# Side-chain replacements in a minibinder for a DNA methylase domain

The starting design is a 64-residue minibinder with three helices and a short closing strand, modelled against a DNA methylase adenine-specific domain-containing protein.

Target sequence: MELTKLRDAMLKLFDCEKVEQLSEKIMGVVLSNDFEKMHKFVELIGNDLSIDHIQKVYQYYLADRKEKKQDYTPKSLAKLMASLAMPKDKKIIDMCAGSGALTIQAWNLDNNIVVECLEFDEAVIPFLLFNLQVRNIEGVVKQMDILENEIFNTYKITRTDKFGKVEKI

Starting binder: SEEDKKLLEKIIEAFEELLKESQEEKMTLEEIIEEIKKIKKSHGGNRRLAYEAVREVFPLIPAN

In silico complex, binder last:
């Protein structure tokens, strides 16, 4: 799906007039656990959960392009592979999660991962949580400054029989 | 700048050593974060370079 078509479909799905409203509107869907909208989003992206489609919108319209290229480096990919070869209980930590693109790649390798995702940017948190919910990924998301060890908000995602259930704690 | 590149390389080396220790000693996330904070402080406290080094070394790690 082209980026502009994805953008327009998301605006329609989440009742937004502007892309700047997506973060707030998606957070409403997340915290209310609106599984109907999650189902509609999955249909919108053609049931392709292997890719972080929201990252494209987030990076292009809502983020500073210099800071928002979240592509895998060869070093990061090698570390991902080593980490997944050693999981005791499938628990992984994504220390600079963004919208969760790296976590999704780990999920592609093993759908039973349990995650702890750390992210500084409040505006990104709704996209991260939503991406975890539609993939039914269990874990914890902390909005925090890891360089100062300061937690601003914590969210728990509980696995269900369809989509992850989010609780702000 | 050339000074920033050299400083970044030193921070990355320190974080790479921390990653190795964290896996060998089964450090908790809280312990890793506290060591990251200490290493940032001992290398001049530059927030931007420290964050860049975290993204290079620790973006995805196993929990212990």
């Amino acid at each position: 799906m082209e980026l502009t078509k994805l953008r327009d479909a998301m605006l329609k799905l989440f009742d937004c007039e502007k892309v700047e409203q997506l973060s707030e509107k998606i957070m409403g869907v997340v915290l209310s656990n609106d599984f109907e909208k999650m189902h509609k989003f999955v249909e919108l992206i053609g049931n392709d959960l292997s890719i972080d489609h929201i990252q494209k919108v987030y990076q292009y319209y809502l983020a500073d392009r210099k800071e928002k290229k979240q592509d895998y480096t060869p070093k990061s990919l090698a570390k991902l592979m080593a980490s997944l070869a050693m999981p005791k209980d499938k628990k992984i930590i994504d220390m600079c999660a963004g919208s969760g693109a790296l976590t999704i790649q780990a999920w592609n390798l093993d759908n039973n991962i349990v995650v702890e995702c750390l992210e500084f940017d409040e505006a990104v948190i709704p996209f991260l949580l939503f991406n975890l919910q539609v993939r039914n990924i269990e874990g914890v998301v902390k909005q925090m400054d890891i360089l100062e060890n300061e937690i601003f908000n914590t969210y728990k995602i509980t696995r269900t029989d369809k989509f992850g259930k989010v609780e702000k704690i | 700048s050339e000074e920033d590149k050299k400083l970044l390389e030193k921070i990355i080396e320190a974080f790479e050593e921390l990653l190795k220790e964290s896996q060998e000693e089964k450090m908790t996330l809280e312990e890793i974060i506290e060591e990251i904070k200490k290493i940032k402080k001992s290398h001049g406290g530059n927030r931007r370079l420290a964050y860049e080094a975290v993204r290079e070394v620790f973006p995805l790690i196993p929990a212990n």

The binder's second and third helices gather around the target's Ile146, Leu147 and Glu148. Its tail runs along a target strand, forming backbone hydrogen bonds with Lys91, Ile93 and neighboring Met95. All complexes here are computer models, and all binding outcomes are predictions drawn from them, not measurements.

Each round makes replacements in the parent, the best design so far. Below, residues numbered up to 64 are the binder's, and higher numbers are the target's.

## Leu19Glu + Ala50Ser

What happens when Leu19, which grazes the target's Lys79, becomes glutamate and Ala50, which rests against Leu147, becomes serine?

The pair is strongly disfavored by the calculation, and the starting design remains the parent. The variant cannot be placed reliably on the target. Either polar side chain might disturb nonpolar packing, within the binder or at the interface.

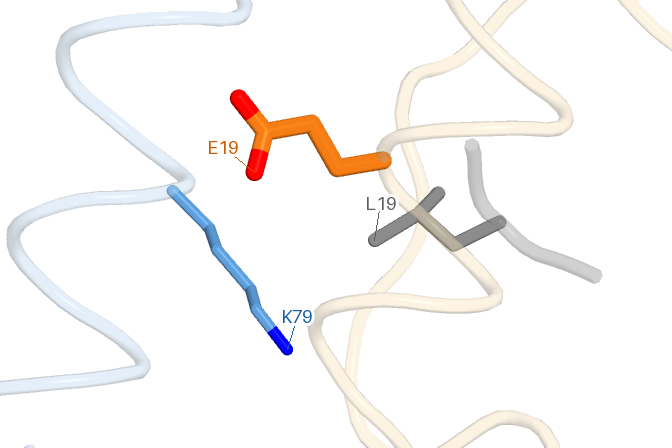
Leu19Glu near Lys79, with the variant laid onto the parent's pose, the old side chain gray, the new one orange and target residues blue. Only one of the repeated predictions is pictured each time, with dashes for its possible hydrogen bonds; some don't hold up in repeat predictions, and the text doesn't count them.

## Lys40Tyr

Lys40, in the second helix, lies against the target's Leu147 and forms a salt bridge with Glu148. How does tyrosine compare?

It is predicted to boost binding, and the variant becomes the parent. Tyr40 keeps the Leu147 contact without the salt bridge. A broad ring may cover that leucine well enough to outweigh the lost charge pair.

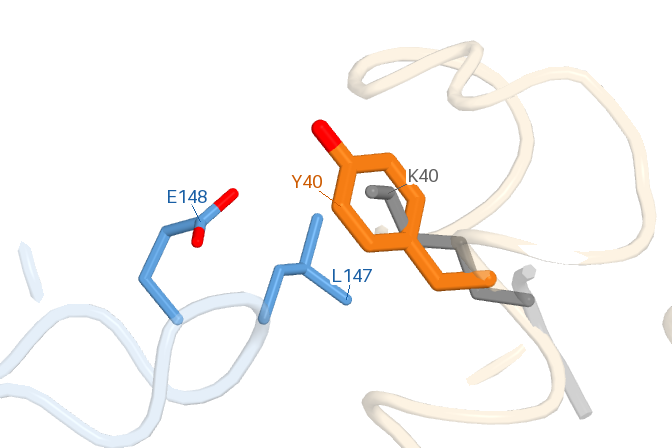
Lys40Tyr with the target's Leu147 and Glu148.

## Glu34Asn

What does a shorter, neutral asparagine do in place of Glu34, which hydrogen-bonds to the target's Asn149?

The prediction is essentially level, so the parent stays. Asn34 bonds to the same partner, suggesting that the negative charge is unnecessary.

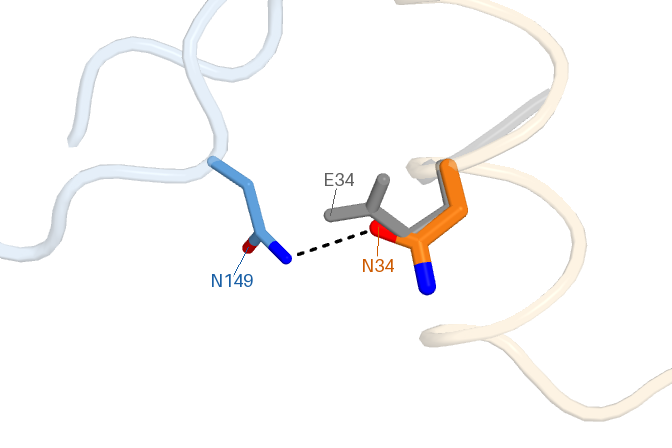
Glu34Asn with the target's Asn149.

## Pro59Gly

Pro59, in the loop before the binder's strand, shares a backbone hydrogen bond with the target's Met95. What follows when it becomes glycine?

The variant comes out ahead in the prediction and is the new parent. Gly59 only brushes Ile93, Asp94 and Met95 in this model, so the contacts do not explain the gain. Removing proline's ring frees the backbone, which may help the strand settle.

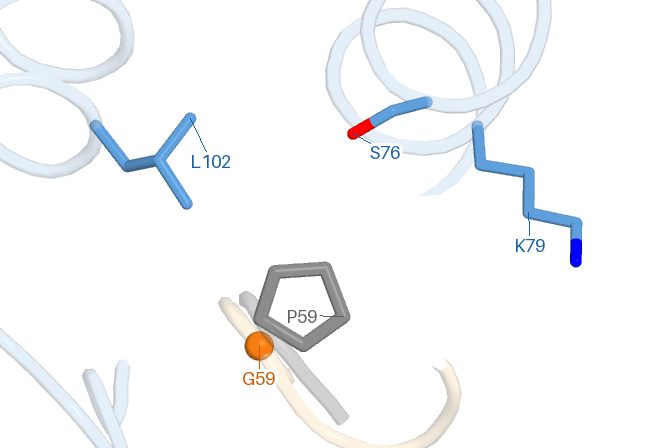
Pro59Gly with the target's Ser76, Lys79 and Leu102.

## Tyr40His + Gly45Arg

How does the design fare with histidine for Tyr40, which leans on the target's Leu147, and arginine for Gly45, a loop residue with no lasting target contact?

The combination is computed to be favorable, and both replacements carry forward. His40 still meets Leu147, Arg45 finds no consistent partner, and the binder's Tyr51 loses a hydrogen bond to Asp145. These contacts offer no clear explanation, and neither replacement can be credited alone.

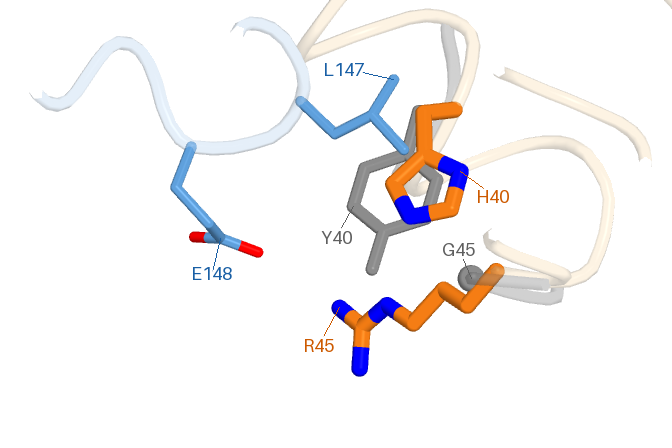
Tyr40His + Gly45Arg with the target's Leu147 and Glu148.

## Glu56Ser + Leu60Trp

Glu56, in the third helix, skims the target's Tyr72, Pro74, Lys75 and Ser76. Leu60, in the strand, nestles against Leu80, Asp94 and Leu102 while its backbone bonds to Ser76. What do serine at 56 and tryptophan at 60 bring?

Together they are predicted to diminish binding, and the parent is kept. Ser56 loses touch with the target. Trp60 retains Leu102 and reaches Met86, Ile92, Ala106 and Leu109, but gives up the other contacts. In the helices, Val54 gains a contact with Ile146 and Ile36 loses one. The large ring may fit only by shifting the strand, though its effect is not isolated.

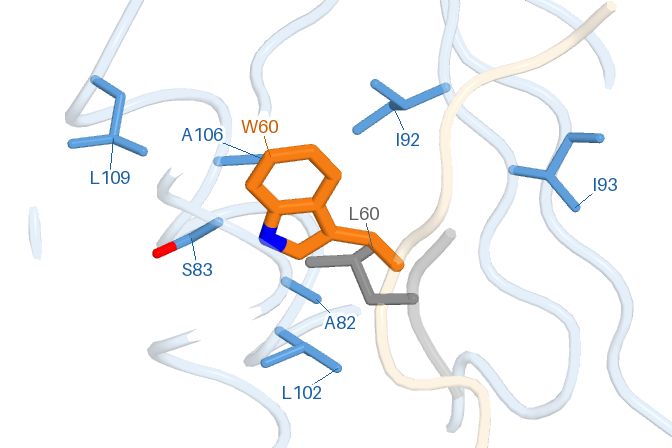
Leu60Trp with target residues including Ile92, Leu102, Ala106 and Leu109.

## Glu56Gln

What if Glu56, lightly touching the target from Tyr72 to Ser76, becomes glutamine?

The calculation shows little difference, and the parent stands. Gln56 has no persistent target contact, so the glutamate probably contributes little. That points toward tryptophan as the cost in the previous round, although serine was not tried alone.

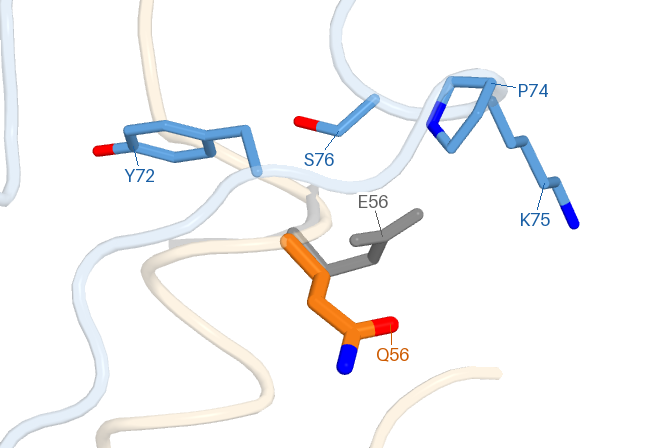
Glu56Gln with the target's Tyr72, Pro74, Lys75 and Ser76.

## Phe58Leu

Phe58 ends the third helix against the target's Met95. How does leucine do there?

Predicted binding is about the same, and the replacement is not kept. Leu58 only grazes Met95, Ile36 loses Met95 and Ile146, and Val54 picks up Ile146. This nonpolar cluster seems able to absorb some rearrangement.

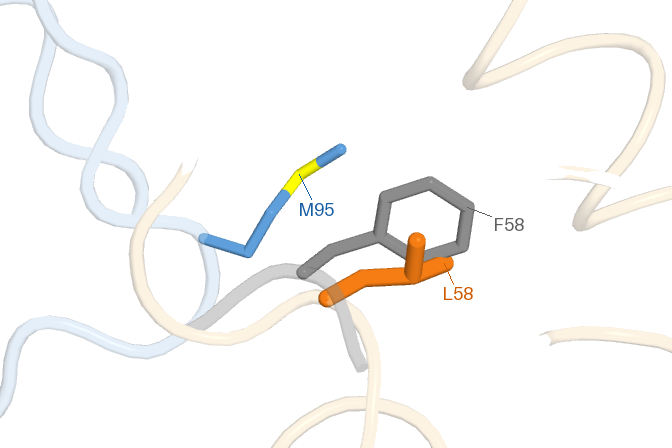
Phe58Leu with the target's Met95.

## Leu29Phe + Glu56Arg

Leu29, early in the second helix, sits against the target's Ile93, Glu116 and Leu118, while Glu56 skims the stretch around Lys75. What comes of phenylalanine at 29 and arginine at 56?

The variant falls far behind in the prediction, leaving the parent in place. Phe29 trades Glu116 for Met95, and Arg56 just brushes Tyr72 and Pro74. Ile61 gains Met95, but Ile33 loses Met144 and Ile36 loses Met95 and Ile146. The ring may wedge the helix away, or arginine may be unwelcome near Lys75.

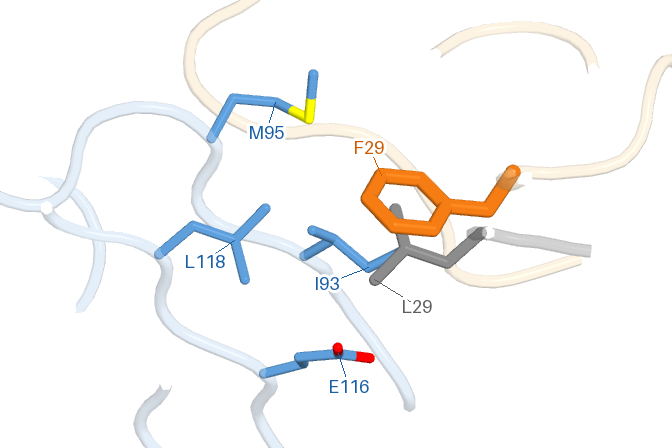
Leu29Phe with the target's Ile93, Met95, Glu116 and Leu118.

## Glu30Ser

In the parent, Glu30 of the second helix hydrogen-bonds to the target's Asn149. What does serine change?

The computed outcome hardly moves, and the parent is retained. Ser30 makes no regular target contact. The bond appears dispensable, perhaps because Glu34 also serves Asn149.

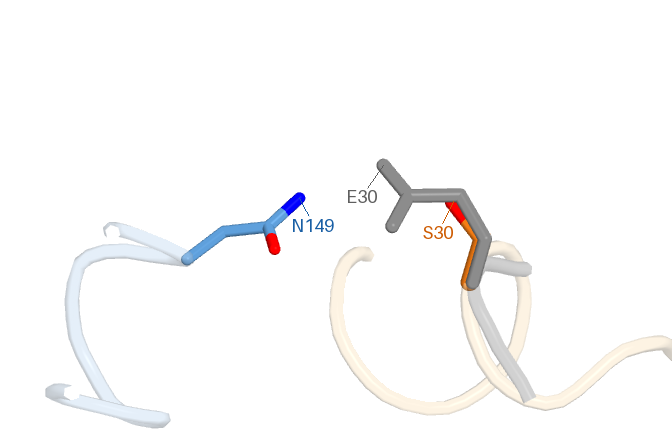
Glu30Ser with the target's Asn149.

## Leu29Asn + Leu60Tyr

What happens with asparagine for Leu29, over the target's Ile93, Glu116 and Leu118, and tyrosine for Leu60, among Leu80, Asp94 and Leu102?

This pair is computed to be highly unfavorable and is dropped. Asn29 keeps Ile93 and hydrogen-bonds to Glu116 but leaves Leu118. Tyr60 exchanges Leu80 and the Ser76 bond for Ile92 and Ala106. The binder shifts, and its second helix loses contacts with Met144, Ile146 and Asn149. Both leucines may help seat it, but their shares cannot be separated.

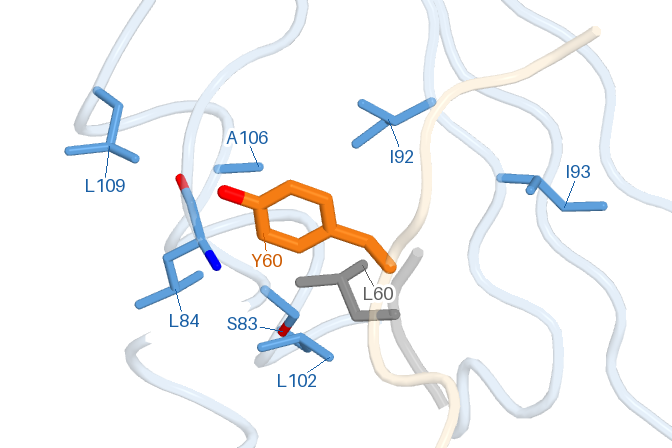
Leu60Tyr with target residues including Ile92, Leu102 and Ala106.

## Ile32Met + Leu60Asn

Ile32, in the second helix, has slight contact with the target's Met95, and Leu60 occupies the pocket by Leu80 and Leu102. How do methionine at 32 and asparagine at 60 perform?

They are predicted to diminish binding sharply, so the parent holds. Met32 presses more fully on Met95. Asn60 leaves Leu80 and Ser76, touches Ile92 and Leu102, and hydrogen-bonds to Thr103 and the backbones of Ile93 and Leu102. Glu30, Ile36 and Tyr51 all lose contacts. The new bonds may not repay the cost of burying an amide, though methionine could also contribute.

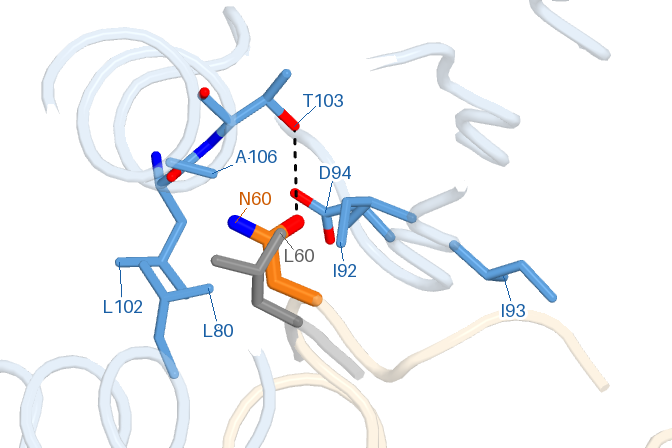
Leu60Asn with target residues including Ile93, Leu102 and Thr103.

## Glu30His + Leu60Gln

What is the effect of histidine for Glu30, bonded to the target's Asn149, together with glutamine for Leu60, against Leu80, Asp94 and Leu102?

The calculation heavily disfavors them, and neither is kept. His30 only skims Asn149. Gln60 retains leucine's packing partners and hydrogen-bonds to Asp94, Thr103 and the Leu102 backbone, while its own backbone switches from Ser76 to Ser83. Since Glu30Ser shed the Asn149 bond harmlessly, a polar group in the pocket is the likelier cause.

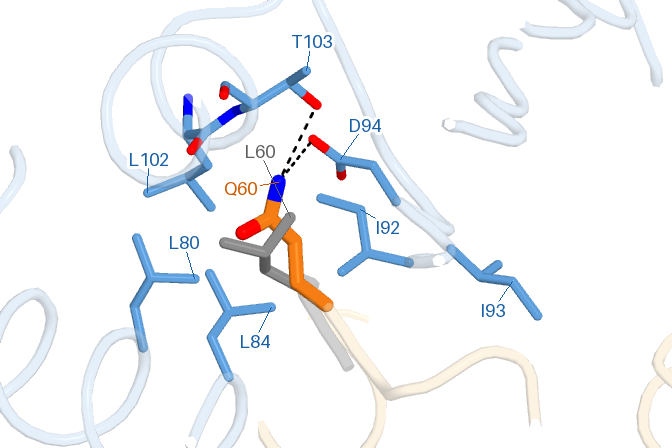
Leu60Gln with target residues including Leu80, Asp94, Leu102 and Thr103.

## Arg47Leu + Ile61Ser

Arg47, in the third helix, forms a salt bridge with the target's Asp145 and lies along Leu147. Ile61 pairs its backbone with Ile93. What follows from leucine at 47 and serine at 61?

The design comes out far behind in the prediction, and the parent continues. No dependable bound arrangement emerges. Leucine cannot form the salt bridge, and serine is less inclined than isoleucine to form a strand, so either could be responsible.

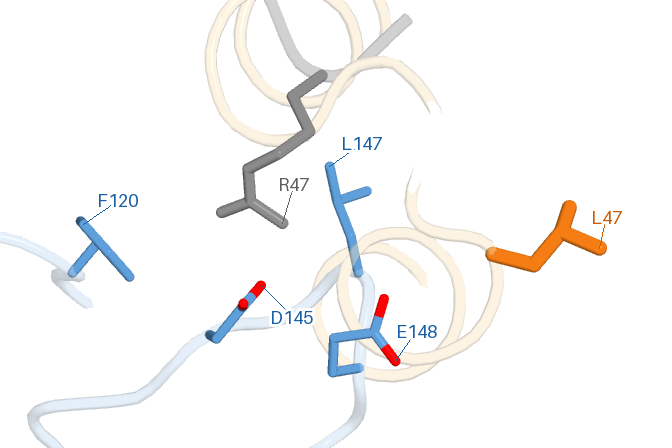
Arg47Leu, laid onto the parent's pose, with the target's Phe120, Asp145, Leu147 and Glu148.

## Glu52Asp

Glu52, in the third helix, has no regular partner on the target. What does shortening it to aspartate do?

The calculation is indifferent, and the parent is unchanged. Asp52 merely grazes Tyr72, consistent with a peripheral position.

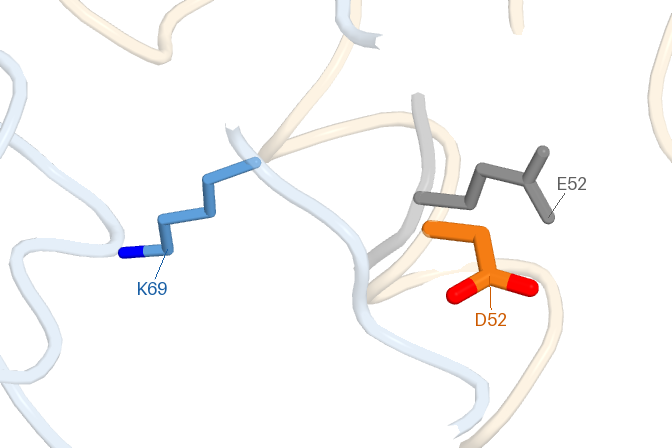
Glu52Asp with the target's Lys69.

## His40Leu + Ile61Val

How does the binder respond to leucine for His40, against the target's Leu147, and valine for Ile61, backbone-bonded to Ile93?

The pair is computed to be very unfavorable and is set aside. Val61 preserves the backbone bond, but Leu40 hardly reaches Leu147. Ile36 loses Ile146 and Lys37 loses Glu148, although Tyr51 regains its Asp145 bond. Looser packing along the second helix may be the cause, but the smaller valine cannot be cleared.

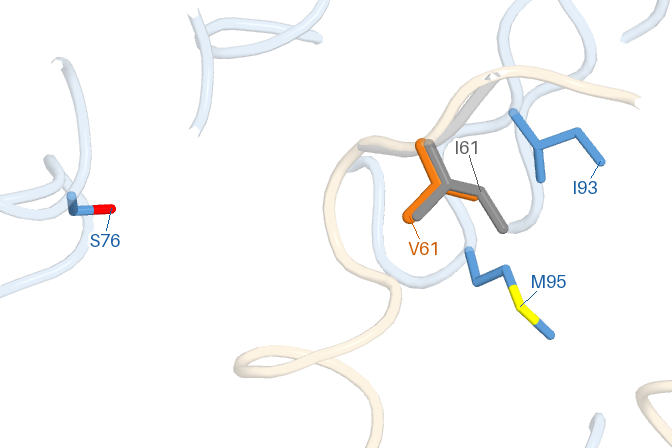
Ile61Val with the target's Ser76, Ile93 and Met95.

## Val54Ile

Val54, in the third helix, rests on the target's Met95 and Cys96. What does isoleucine's extra carbon do?

The prediction stays about even, and the parent is kept. Ile54 touches Cys96 and Ile146 instead, and Tyr51 recovers its bond to Asp145. The site seems to accommodate either branched side chain.

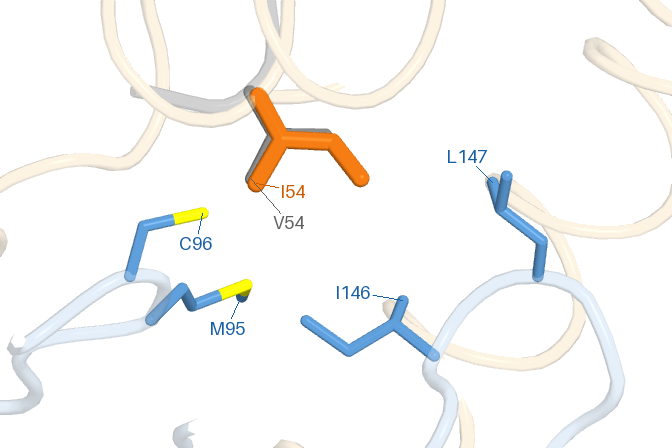
Val54Ile with the target's Met95, Cys96, Ile146 and Leu147.

## What this target wants

The best design carries Lys40His + Gly45Arg + Pro59Gly. It comes out far ahead of the start in the prediction, with a confidently modelled interface in which the Gly59 backbone bonds to the target's Ser76 and Met95.

Final binder: SEEDKKLLEKIIEAFEELLKESQEEKMTLEEIIEEIKKIHKSHGRNRRLAYEAVREVFGLIPAN

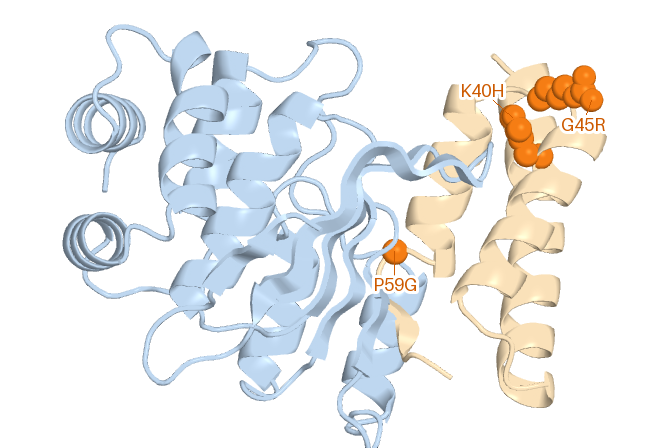
The final complex, with the target pale blue, the binder pale orange and side chains that differ from the start as orange spheres.

The predictions favor nonpolar coverage of the target's Met95, Cys96, Ile146 and Leu147, supplied by the binder's Ile33, Ile36, Ala50, Tyr51, Val54 and Phe58. At position 40 they favor a ring against Leu147, with tyrosine preferred to lysine and histidine succeeding alongside Arg45. They also favor glycine over proline at 59, leading into a strand paired with the target's Lys91 and Ile93.

Leucine looks safest at 60, where aromatic and amide replacements all accompany predicted losses, even with added hydrogen bonds. Leu29, Ile61 and the Arg47 salt bridge to Asp145 also look worth keeping, and Leu19Glu + Ala50Ser worth avoiding, though all this evidence comes from paired replacements. Positions 30, 34, 52, 54, 56 and 58 each tolerate a modest change without predicted gain. Above all, the predictions favor keeping snug nonpolar contacts and avoiding extra bulk or polar groups in their place.